An exposed tyrosine, on a loop just ahead of two glycines, marked one side of this site on the DUF4309 domain-containing protein from Brevibacillus laterosporus. Beyond it lay a sheet dotted with serines, threonines and acidic residues, ending in an open edge strand.

Target: MDSEATSKSTTDESSDKPAEPIDENKHKLLLAIKEQAEKGKLKGITPSLGTAYKEIEKTYGKPKSISNVECWTYSYDHPKTTADFFYDHDSCGEELNQVKPTTQLNRITVEPAYYNVKLTENDIRQGLGKPTKAYVNEGYGGYDMYYNVGQYQIFIKIDDNSPDRSVSTISVRIPLDFDK

Starting minibinder, 65 residues: ETEVYSDAEIVRFLVENYGELEPEDQALVDLVAGSTTDAAIREKLSPYQRYTLFRRKMRVKRAQQ

The two are predicted to dock like this:
């Protein structure tokens, strides 16, 4: 009569999902970002980390703006979001010092909007796992999480004032610490 | 031509453009800074918060042009 006991039987995938299910598109995106980050690239952005400033300027022209926030940030307009490029500077002080033509790109940053997605801290932790380090950034603010991926890092800023703990930016960067 | 913004210029931009921020961003300023004076924006918002609000507003302004 009621032989649909099969419905409760052994559908393998029914029990392994978290209570808030992983968005498969978000998970796939984060793994693709990780794959590119292992190569020193931010998914969808052409230059690799380590590219010299002169090659960036030749390819992309001058940045739309340069702002002194997390040191001097070189911003390029992109259809979906602003892409931020970072270089080593002798000083992150009051006045912009020159970036030498040979100075290397050491961080690329976009917002999740570049990928047509909104992300939360939970999405990052579910997609990428336990961060190498996570901490409140007392200097610049926000909550930072990073993942070592080969010789590079995925660096995530969380807007810890948002109730959703939304991701503000996604970066790939060269590690800043001598100790690795 | 490339525009260069100092911390002080970002603060001024936010003070001048508070009324045109998105409602969620205005609410953040209200919650954290308590007022839209230069002193409140500069002293109570973190550099990251100021930059985030500035970047969002600049993107909107540029898209409207």
């Amino acid at each position: 009569m009621d032989s649909e006991a099969t419905s409760k039987s052994t559908t393998d995938e029914s029990s392994d999902k978290p209570a808030e299910p992983i968005d498969e598109n978000k998970h796939k995106l984060l793994l693709a970002i990780k794959e590119q980050a292992e190569k020193g690239k931010l998914k969808g952005i052409t230059p690799s980390l380590g590219t010299a400033y002169k090659e960036i300027e030749k390819t992309y022209g001058k940045p739309k703006s340069i702002s002194n926030v997390e040191c001097w940030t070189y911003s390029y307009d992109h259809p979906k979001t602003t892409a931020d490029f970072f270089y080593d500077h002798d000083s992150c002080g009051e006045e912009l010092n020159q970036v030498k033509p040979t100075t290397q790109l050491n961080r690329i940053t976009v917002e999740p909007a570049y990928y047509n997605v909104k992300l939360t801290e939970n999405d990052i932790r579910q997609g990428l796992g336990k961060p190498t380090k996570a901490y409140v950034n007392e200097g610049y603010g926000g909550y930072d999480m990073y993942y070592n991926v080969g010789q590079y890092q995925i660096f995530i800023k969380i807007d810890d004032n948002s109730p959703d703990r939304s991701v503000s930016t996604i970066s790939v960067r060269i590690p800043l610490d001598f100790d690795k | 031509e490339t525009e260069v913004y100092s911390d002080a210029e970002i603060v001024r931009f936010l003070v001048e453009n508070y009324g045109e921020l998105e409602p969620e961003d205005q609410a953040l300023v209200d919650l954290v800074a308590g007022s839209t004076t230069d002193a409140a924006i500069r002293e109570k918002l973190s550099p990251y918060q100021r930059y985030t609000l500035f970047r969002r507003k600049m993107r909107v302004k540029r898209a409207q042009q």

All structures and binding outcomes here came from computation, not from experiments. In the starting model, the binder's N-terminal strand paired with target Lys64 through Asn68, while its fourth helix crossed the sheet from target Tyr140 to Asp77. Mutations always refer to the binder, and each variant was built on and compared with the template, the best design up to that point.

## Variant 1: R62L

Binder Arg62, late in helix 4, lay against target Lys64 and formed a salt bridge with Asp77. Replacing it with leucine left predicted binding about the same. Leu62 kept the Lys64 contact without the bridge, and binder Phe54 picked up target Ser67, suggesting that the bridge was dispensable in this pose. The template stayed unchanged.

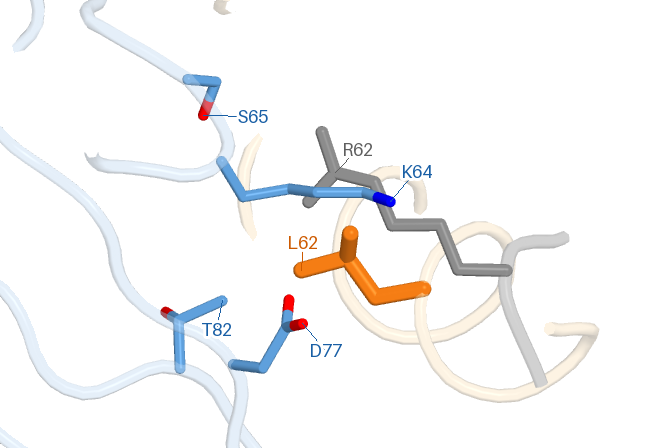
R62L near target Lys64 and Asp77, with the old side chain gray, the new one orange and target residues blue. Here and below, any dashes link polar atoms that lie close in one sampled model; only those that persist from model to model count as bonds in the text.

## Variant 2: E1A, R55N, R62F

Binder Glu1 grazed target Lys64, Arg55 formed salt bridges with target Asp84 and Glu111, and Arg62 paired with target Asp77. The variant was predicted to bind far worse, and could not be placed reliably. Short, neutral asparagine probably served the acidic patch poorly, though the other mutations may have contributed.

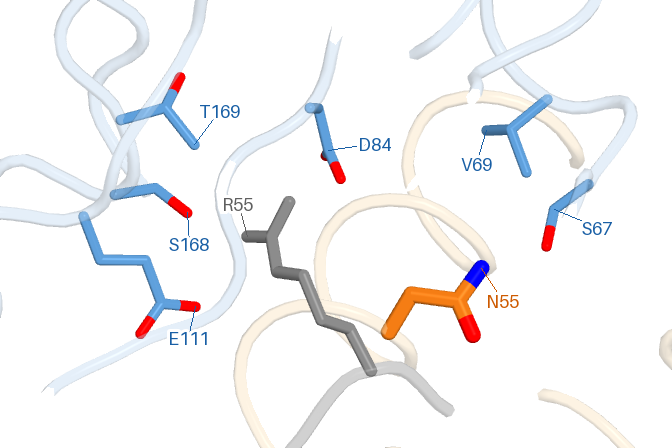
R55N near target Asp84 and Glu111, with the variant laid onto the earlier pose.

## Variant 3: D7Y, R59L, R62F

Binder Asp7, in helix 1, brushed target Asn68. Arg59 touched target Thr81 and paired with Glu111, while Arg62 paired with target Asp77. Together these mutations were predicted to diminish binding sharply, leaving no trustworthy pose. Putting two hydrophobic side chains opposite carboxylates may have cost more than losing one bridge had.

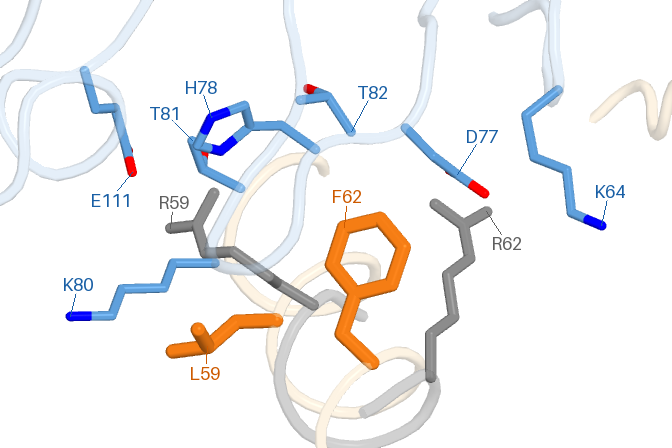
R62F and R59L near target Asp77, Thr81 and Glu111.

## Variant 4: P47F, Y48D, Q49T, R59Y

In helix 4, binder Pro47 rested on target Tyr140, and Tyr48 covered target Gly141, Gly142, Lys157 and Ser168. Gln49 hydrogen-bonded to target Asn161, and Arg59 paired with target Glu111. This variant scored below the template, with an uncertain pose. Glycines leave room for a flat ring to lie against the backbone, which aspartate would cover poorly, but that was only one suspect.

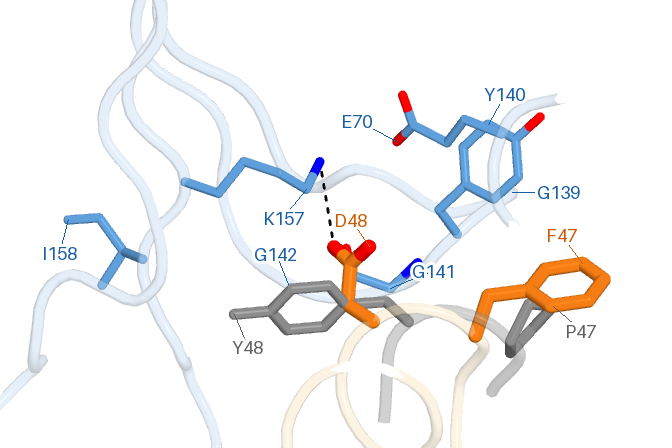
Y48D and P47F near target Tyr140, Gly141, Gly142 and Lys157.

## Variant 5: Y5P

Binder Tyr5 touched target Ser65 and Ser67, and its backbone hydrogen-bonded to Ile66 and Asn68. By the model, the proline variant was much less likely to bind, and no dependable pose emerged. Proline lacks an amide hydrogen and restricts the backbone, so it probably broke the strand pairing.

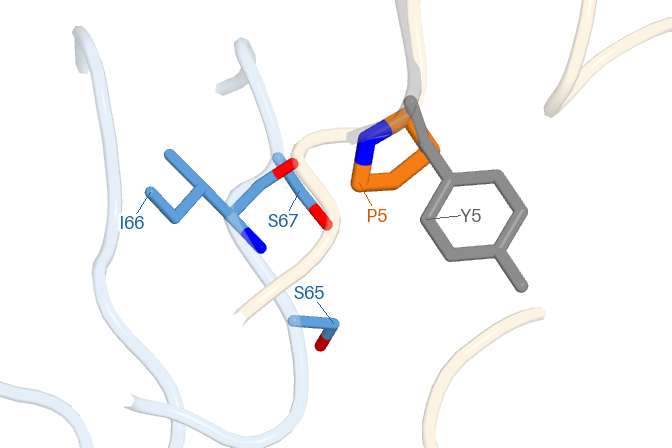
Y5P beside target Ser65, Ile66 and Ser67, with the variant laid onto the earlier pose.

## Variant 6: V4I, D7Y, R55G

Binder Val4 sat against target Trp72 and Leu96, Asp7 skimmed target Asn68, and Arg55 bridged target Asp84 and Glu111. Predicted binding was far weaker, and the placement was unreliable. Glycine both removes a charge and tends to loosen helices, making R55G a plausible but unproven cause.

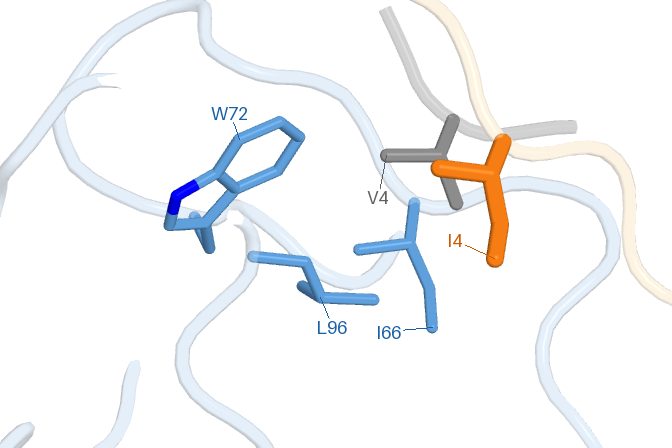
V4I near target Ile66, Trp72 and Leu96.

## Variant 7: Y5Q, Y48W, Y51W

Binder Tyr5 paired with the edge strand, and Tyr48 covered the target's glycines. Tyr51 touched target Ser67 and Val69 and hydrogen-bonded to Asp84. The combination was predicted to boost binding and became the template.

The pose shifted. Gln5 kept the backbone pairing and hydrogen-bonded to target Ser67. Trp48 lay against target Tyr140, Gly141, Lys157, Asp159 and Ser168, while Trp51 traded the Asp84 bond for packing on target Val69, Glu70, Thr73, Phe86 and Thr169. Binder Phe54 also settled onto the sheet. Broader aromatic coverage probably helped, although no mutation was tested alone.

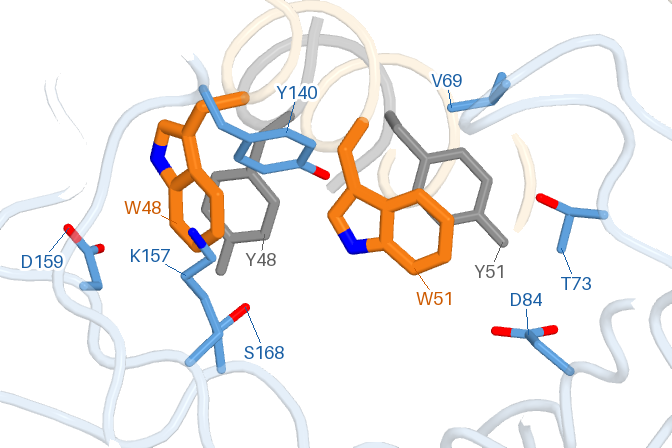
Y48W and Y51W among target Val69, Thr73, Asp84, Tyr140 and Lys157.

## Variant 8: V4M, Q5R, Q65D

Binder Val4 touched target Leu96, Gln5 hydrogen-bonded along the edge strand, and terminal Gln65 hardly reached target Lys64. The variant scored far below the template and lacked a credible pose. Two long, flexible side chains may have unsettled the short binder strand, but there were no contacts to confirm this.

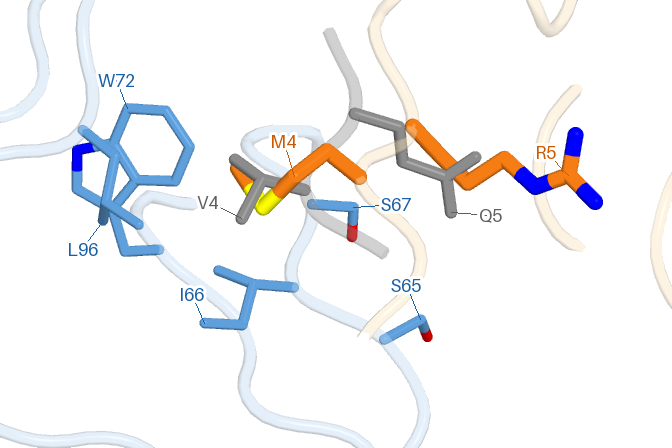
Q5R and V4M near target Ser67, Trp72 and Leu96.

## Variant 9: P47I, F54N, R62Y

Binder Pro47 leaned on target Tyr140, Phe54 covered target Ser67, Val69 and Thr73, and Arg62 now lay along target Lys80 and Thr81. These mutations were predicted to diminish binding greatly, and the pose was doubtful. Asparagine could hardly replace the phenyl ring's nonpolar surface, though either other change might also have mattered.

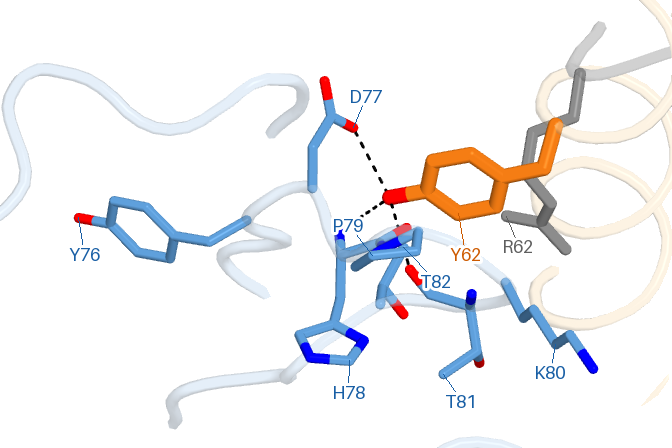
R62Y near target Asp77, Lys80 and Thr81.

## Variant 10: D38H

Binder Asp38, in helix 3, hydrogen-bonded to target Asn68. With histidine there, the design was predicted to bind more tightly and became the template. His38 packed against target Asn68 and Glu94 and made a backbone hydrogen bond with Glu94, while binder Val4 regained contact with target Trp72. Removing a negative charge near a glutamate probably relieved repulsion, and the ring added surface.

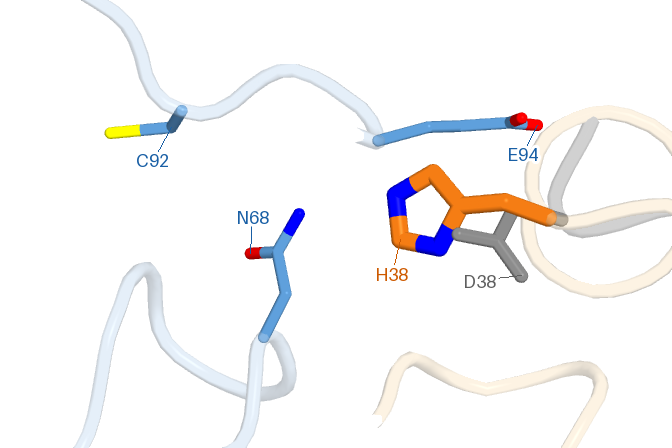
D38H beside target Asn68 and Glu94.

## Variant 11: T37S, R42K, S46G, R59H

Binder Thr37, Arg42 and Ser46 only grazed target Glu94, Cys92 and Tyr140, respectively, whereas Arg59 paired with target Glu111. The model made this variant much less likely to bind and gave no reliable placement. Shorter, mostly neutral histidine may have lost the bridge, or glycine may have loosened the start of helix 4.

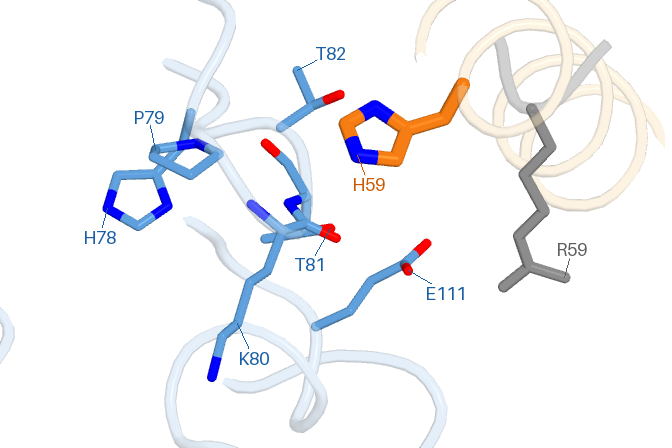
R59H near target Thr81 and Glu111.

## Variant 12: V4I, Q5Y, W51Y, M58K

Binder Val4 touched target Trp72 and Leu96, and Gln5 paired with the edge strand. Trp51 spread over the sheet around target Phe86, while Met58 scarcely met target Ser65. The variant was predicted to bind better and took over as the template.

Lys58 formed a salt bridge with target Asp84 and hydrogen bonds with Ser75 and Thr82. Tyr51 restored its bond to Asp84 while touching target Glu70 and Phe86. Tyr5 kept the strand pairing, and Ile4 merely brushed target Ile66. Better satisfaction of the sheet's polar groups was a likely reason, though credit could not be divided.

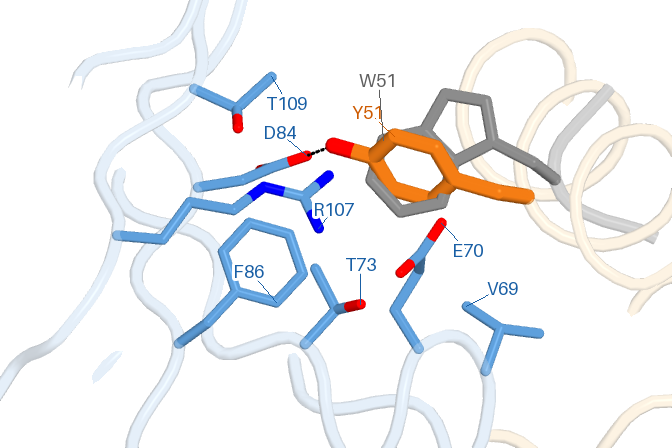
W51Y near target Glu70, Asp84 and Phe86.

## Variant 13: E3Y, D7L, W48Y

Binder Glu3 paired through its backbone with target Lys64 and Ile66, Asp7 skimmed target Asn68 and Val69, and Trp48 covered the patch beside target Tyr140. This set was predicted to bind more weakly. Tyr3 and Leu7 kept their predecessors' contacts. Tyr48 hydrogen-bonded to target Ser168 but no longer packed against Tyr140, so the smaller ring may have accounted for some of the drop.

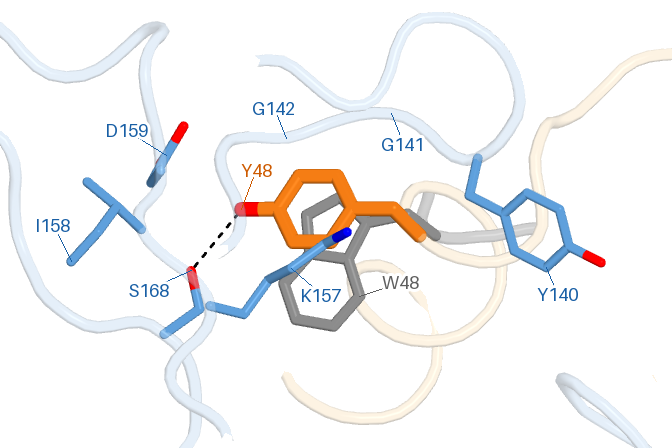
W48Y among target Tyr140, Gly141, Lys157 and Ser168.

## Variant 14: E3Y

Here binder Glu3, paired with target Lys64 and Ile66, was changed alone. The variant scored far below the template. Tyr3 retained the backbone bonds, while binder Arg62 lost contacts with target Lys80 and Thr81. Glutamate may have offered useful attraction to Lys64, although no salt bridge was modelled. The contacts did not explain why this mutation fared worse alone than in the preceding combination.

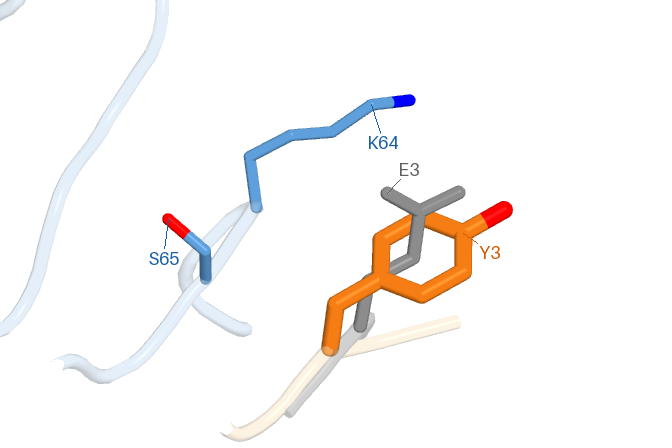
E3Y beside target Lys64 and Ser65.

## Variant 15: D7V, I10Q, P47I

Binder Asp7 and Ile10 lightly touched the target's edge strand region, and Pro47 rested on target Tyr140. Predicted binding fell steeply, with no convincing pose. Proline suits a helix's first turn and stacks well on aromatic rings, so its loss may have hurt, as might a disturbance of helix 1.

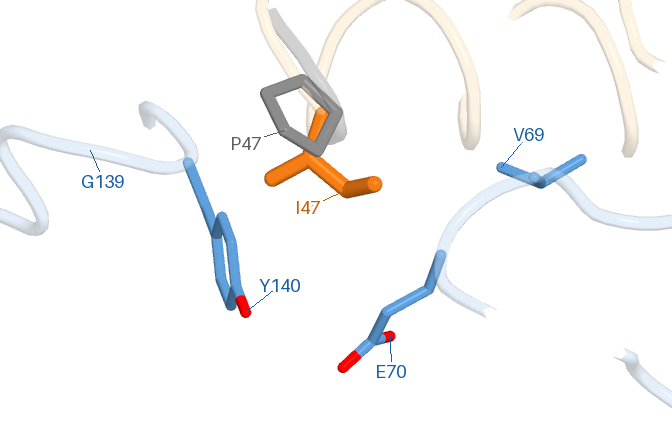
P47I near target Gly139 and Tyr140.

## Variant 16: T2P, P47R, R50Y

Binder Thr2 hydrogen-bonded to the backbone of target Pro63 and touched Ser65 and Ile66. Pro47 met target Tyr140, and Arg50 grazed target Val69. The variant was predicted to bind much worse, and its position was uncertain. Proline at position 2 would remove hydrogen-bond donors, possibly fraying the strand while the Tyr140 contact was also disturbed.

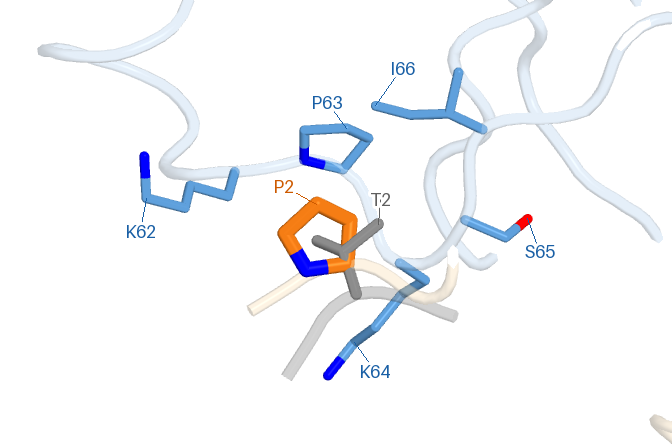
T2P near target Pro63, Ser65 and Ile66.

## Variant 17: I4L, F54I, R55V, R62Y

Binder Ile4 brushed target Ile66, Phe54 covered target Ser67, Val69 and Thr73, and Arg55 and Arg62 paired with target Glu111 and Asp77, respectively. By the model, this variant was far less likely to bind, and it could not be docked with confidence. Losing a ring and two charges while adding beta-branched residues to a helix offered several possible explanations.

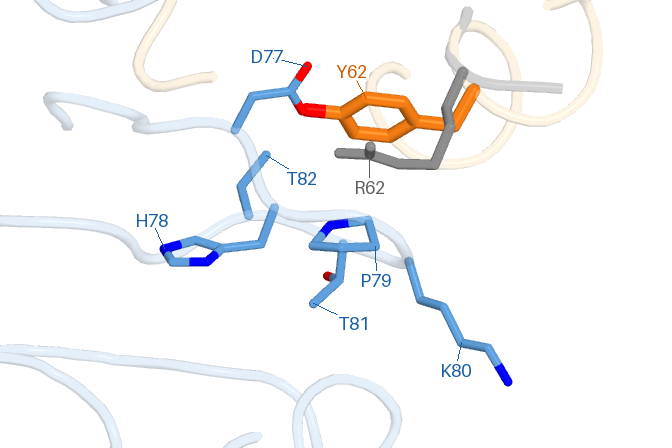
R62Y near target Asp77, His78 and Thr81, with the variant laid onto the earlier pose.

## What the predictions favored

Variant 12 was the best overall, with a confidently modelled interface and far better predicted binding than the start. Its net mutations were V4I, D38H, Y48W and M58K.

Final design: ETEIYSDAEIVRFLVENYGELEPEDQALVDLVAGSTTHAAIREKLSPWQRYTLFRRKKRVKRAQQ

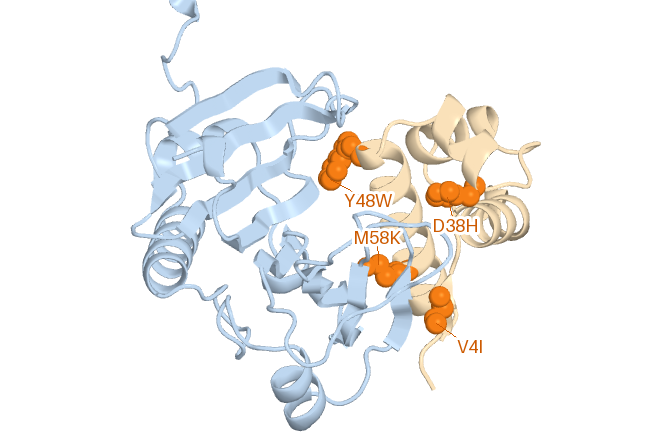
The final complex, with the target pale blue, the binder pale orange and side chains that differ from the start as orange spheres.

The predictions favored a binder strand paired with the target's edge, with threonine at position 2, glutamate at 3, and tyrosine or glutamine at 5. At binder position 38, they preferred histidine to aspartate near target Glu94.

Along helix 4, the favored arrangement put binder Pro47 and Trp48 at the target's Tyr140 loop, with aromatics at 51 and 54 over the sheet. Binder Lys58 and Arg55 supplied positive charges for target Asp84 and Glu111. Binder Arg62 reached target Asp77, though leucine was tolerated there in the starting design. Most of these helix preferences rested on combined mutations.

The clearest things to avoid were proline at binder position 5 and tyrosine at 3. Less directly, the predictions argued against replacing Pro47, removing the rings at 48 or 54, or stripping positive charges from the helix face that met the acidic sheet.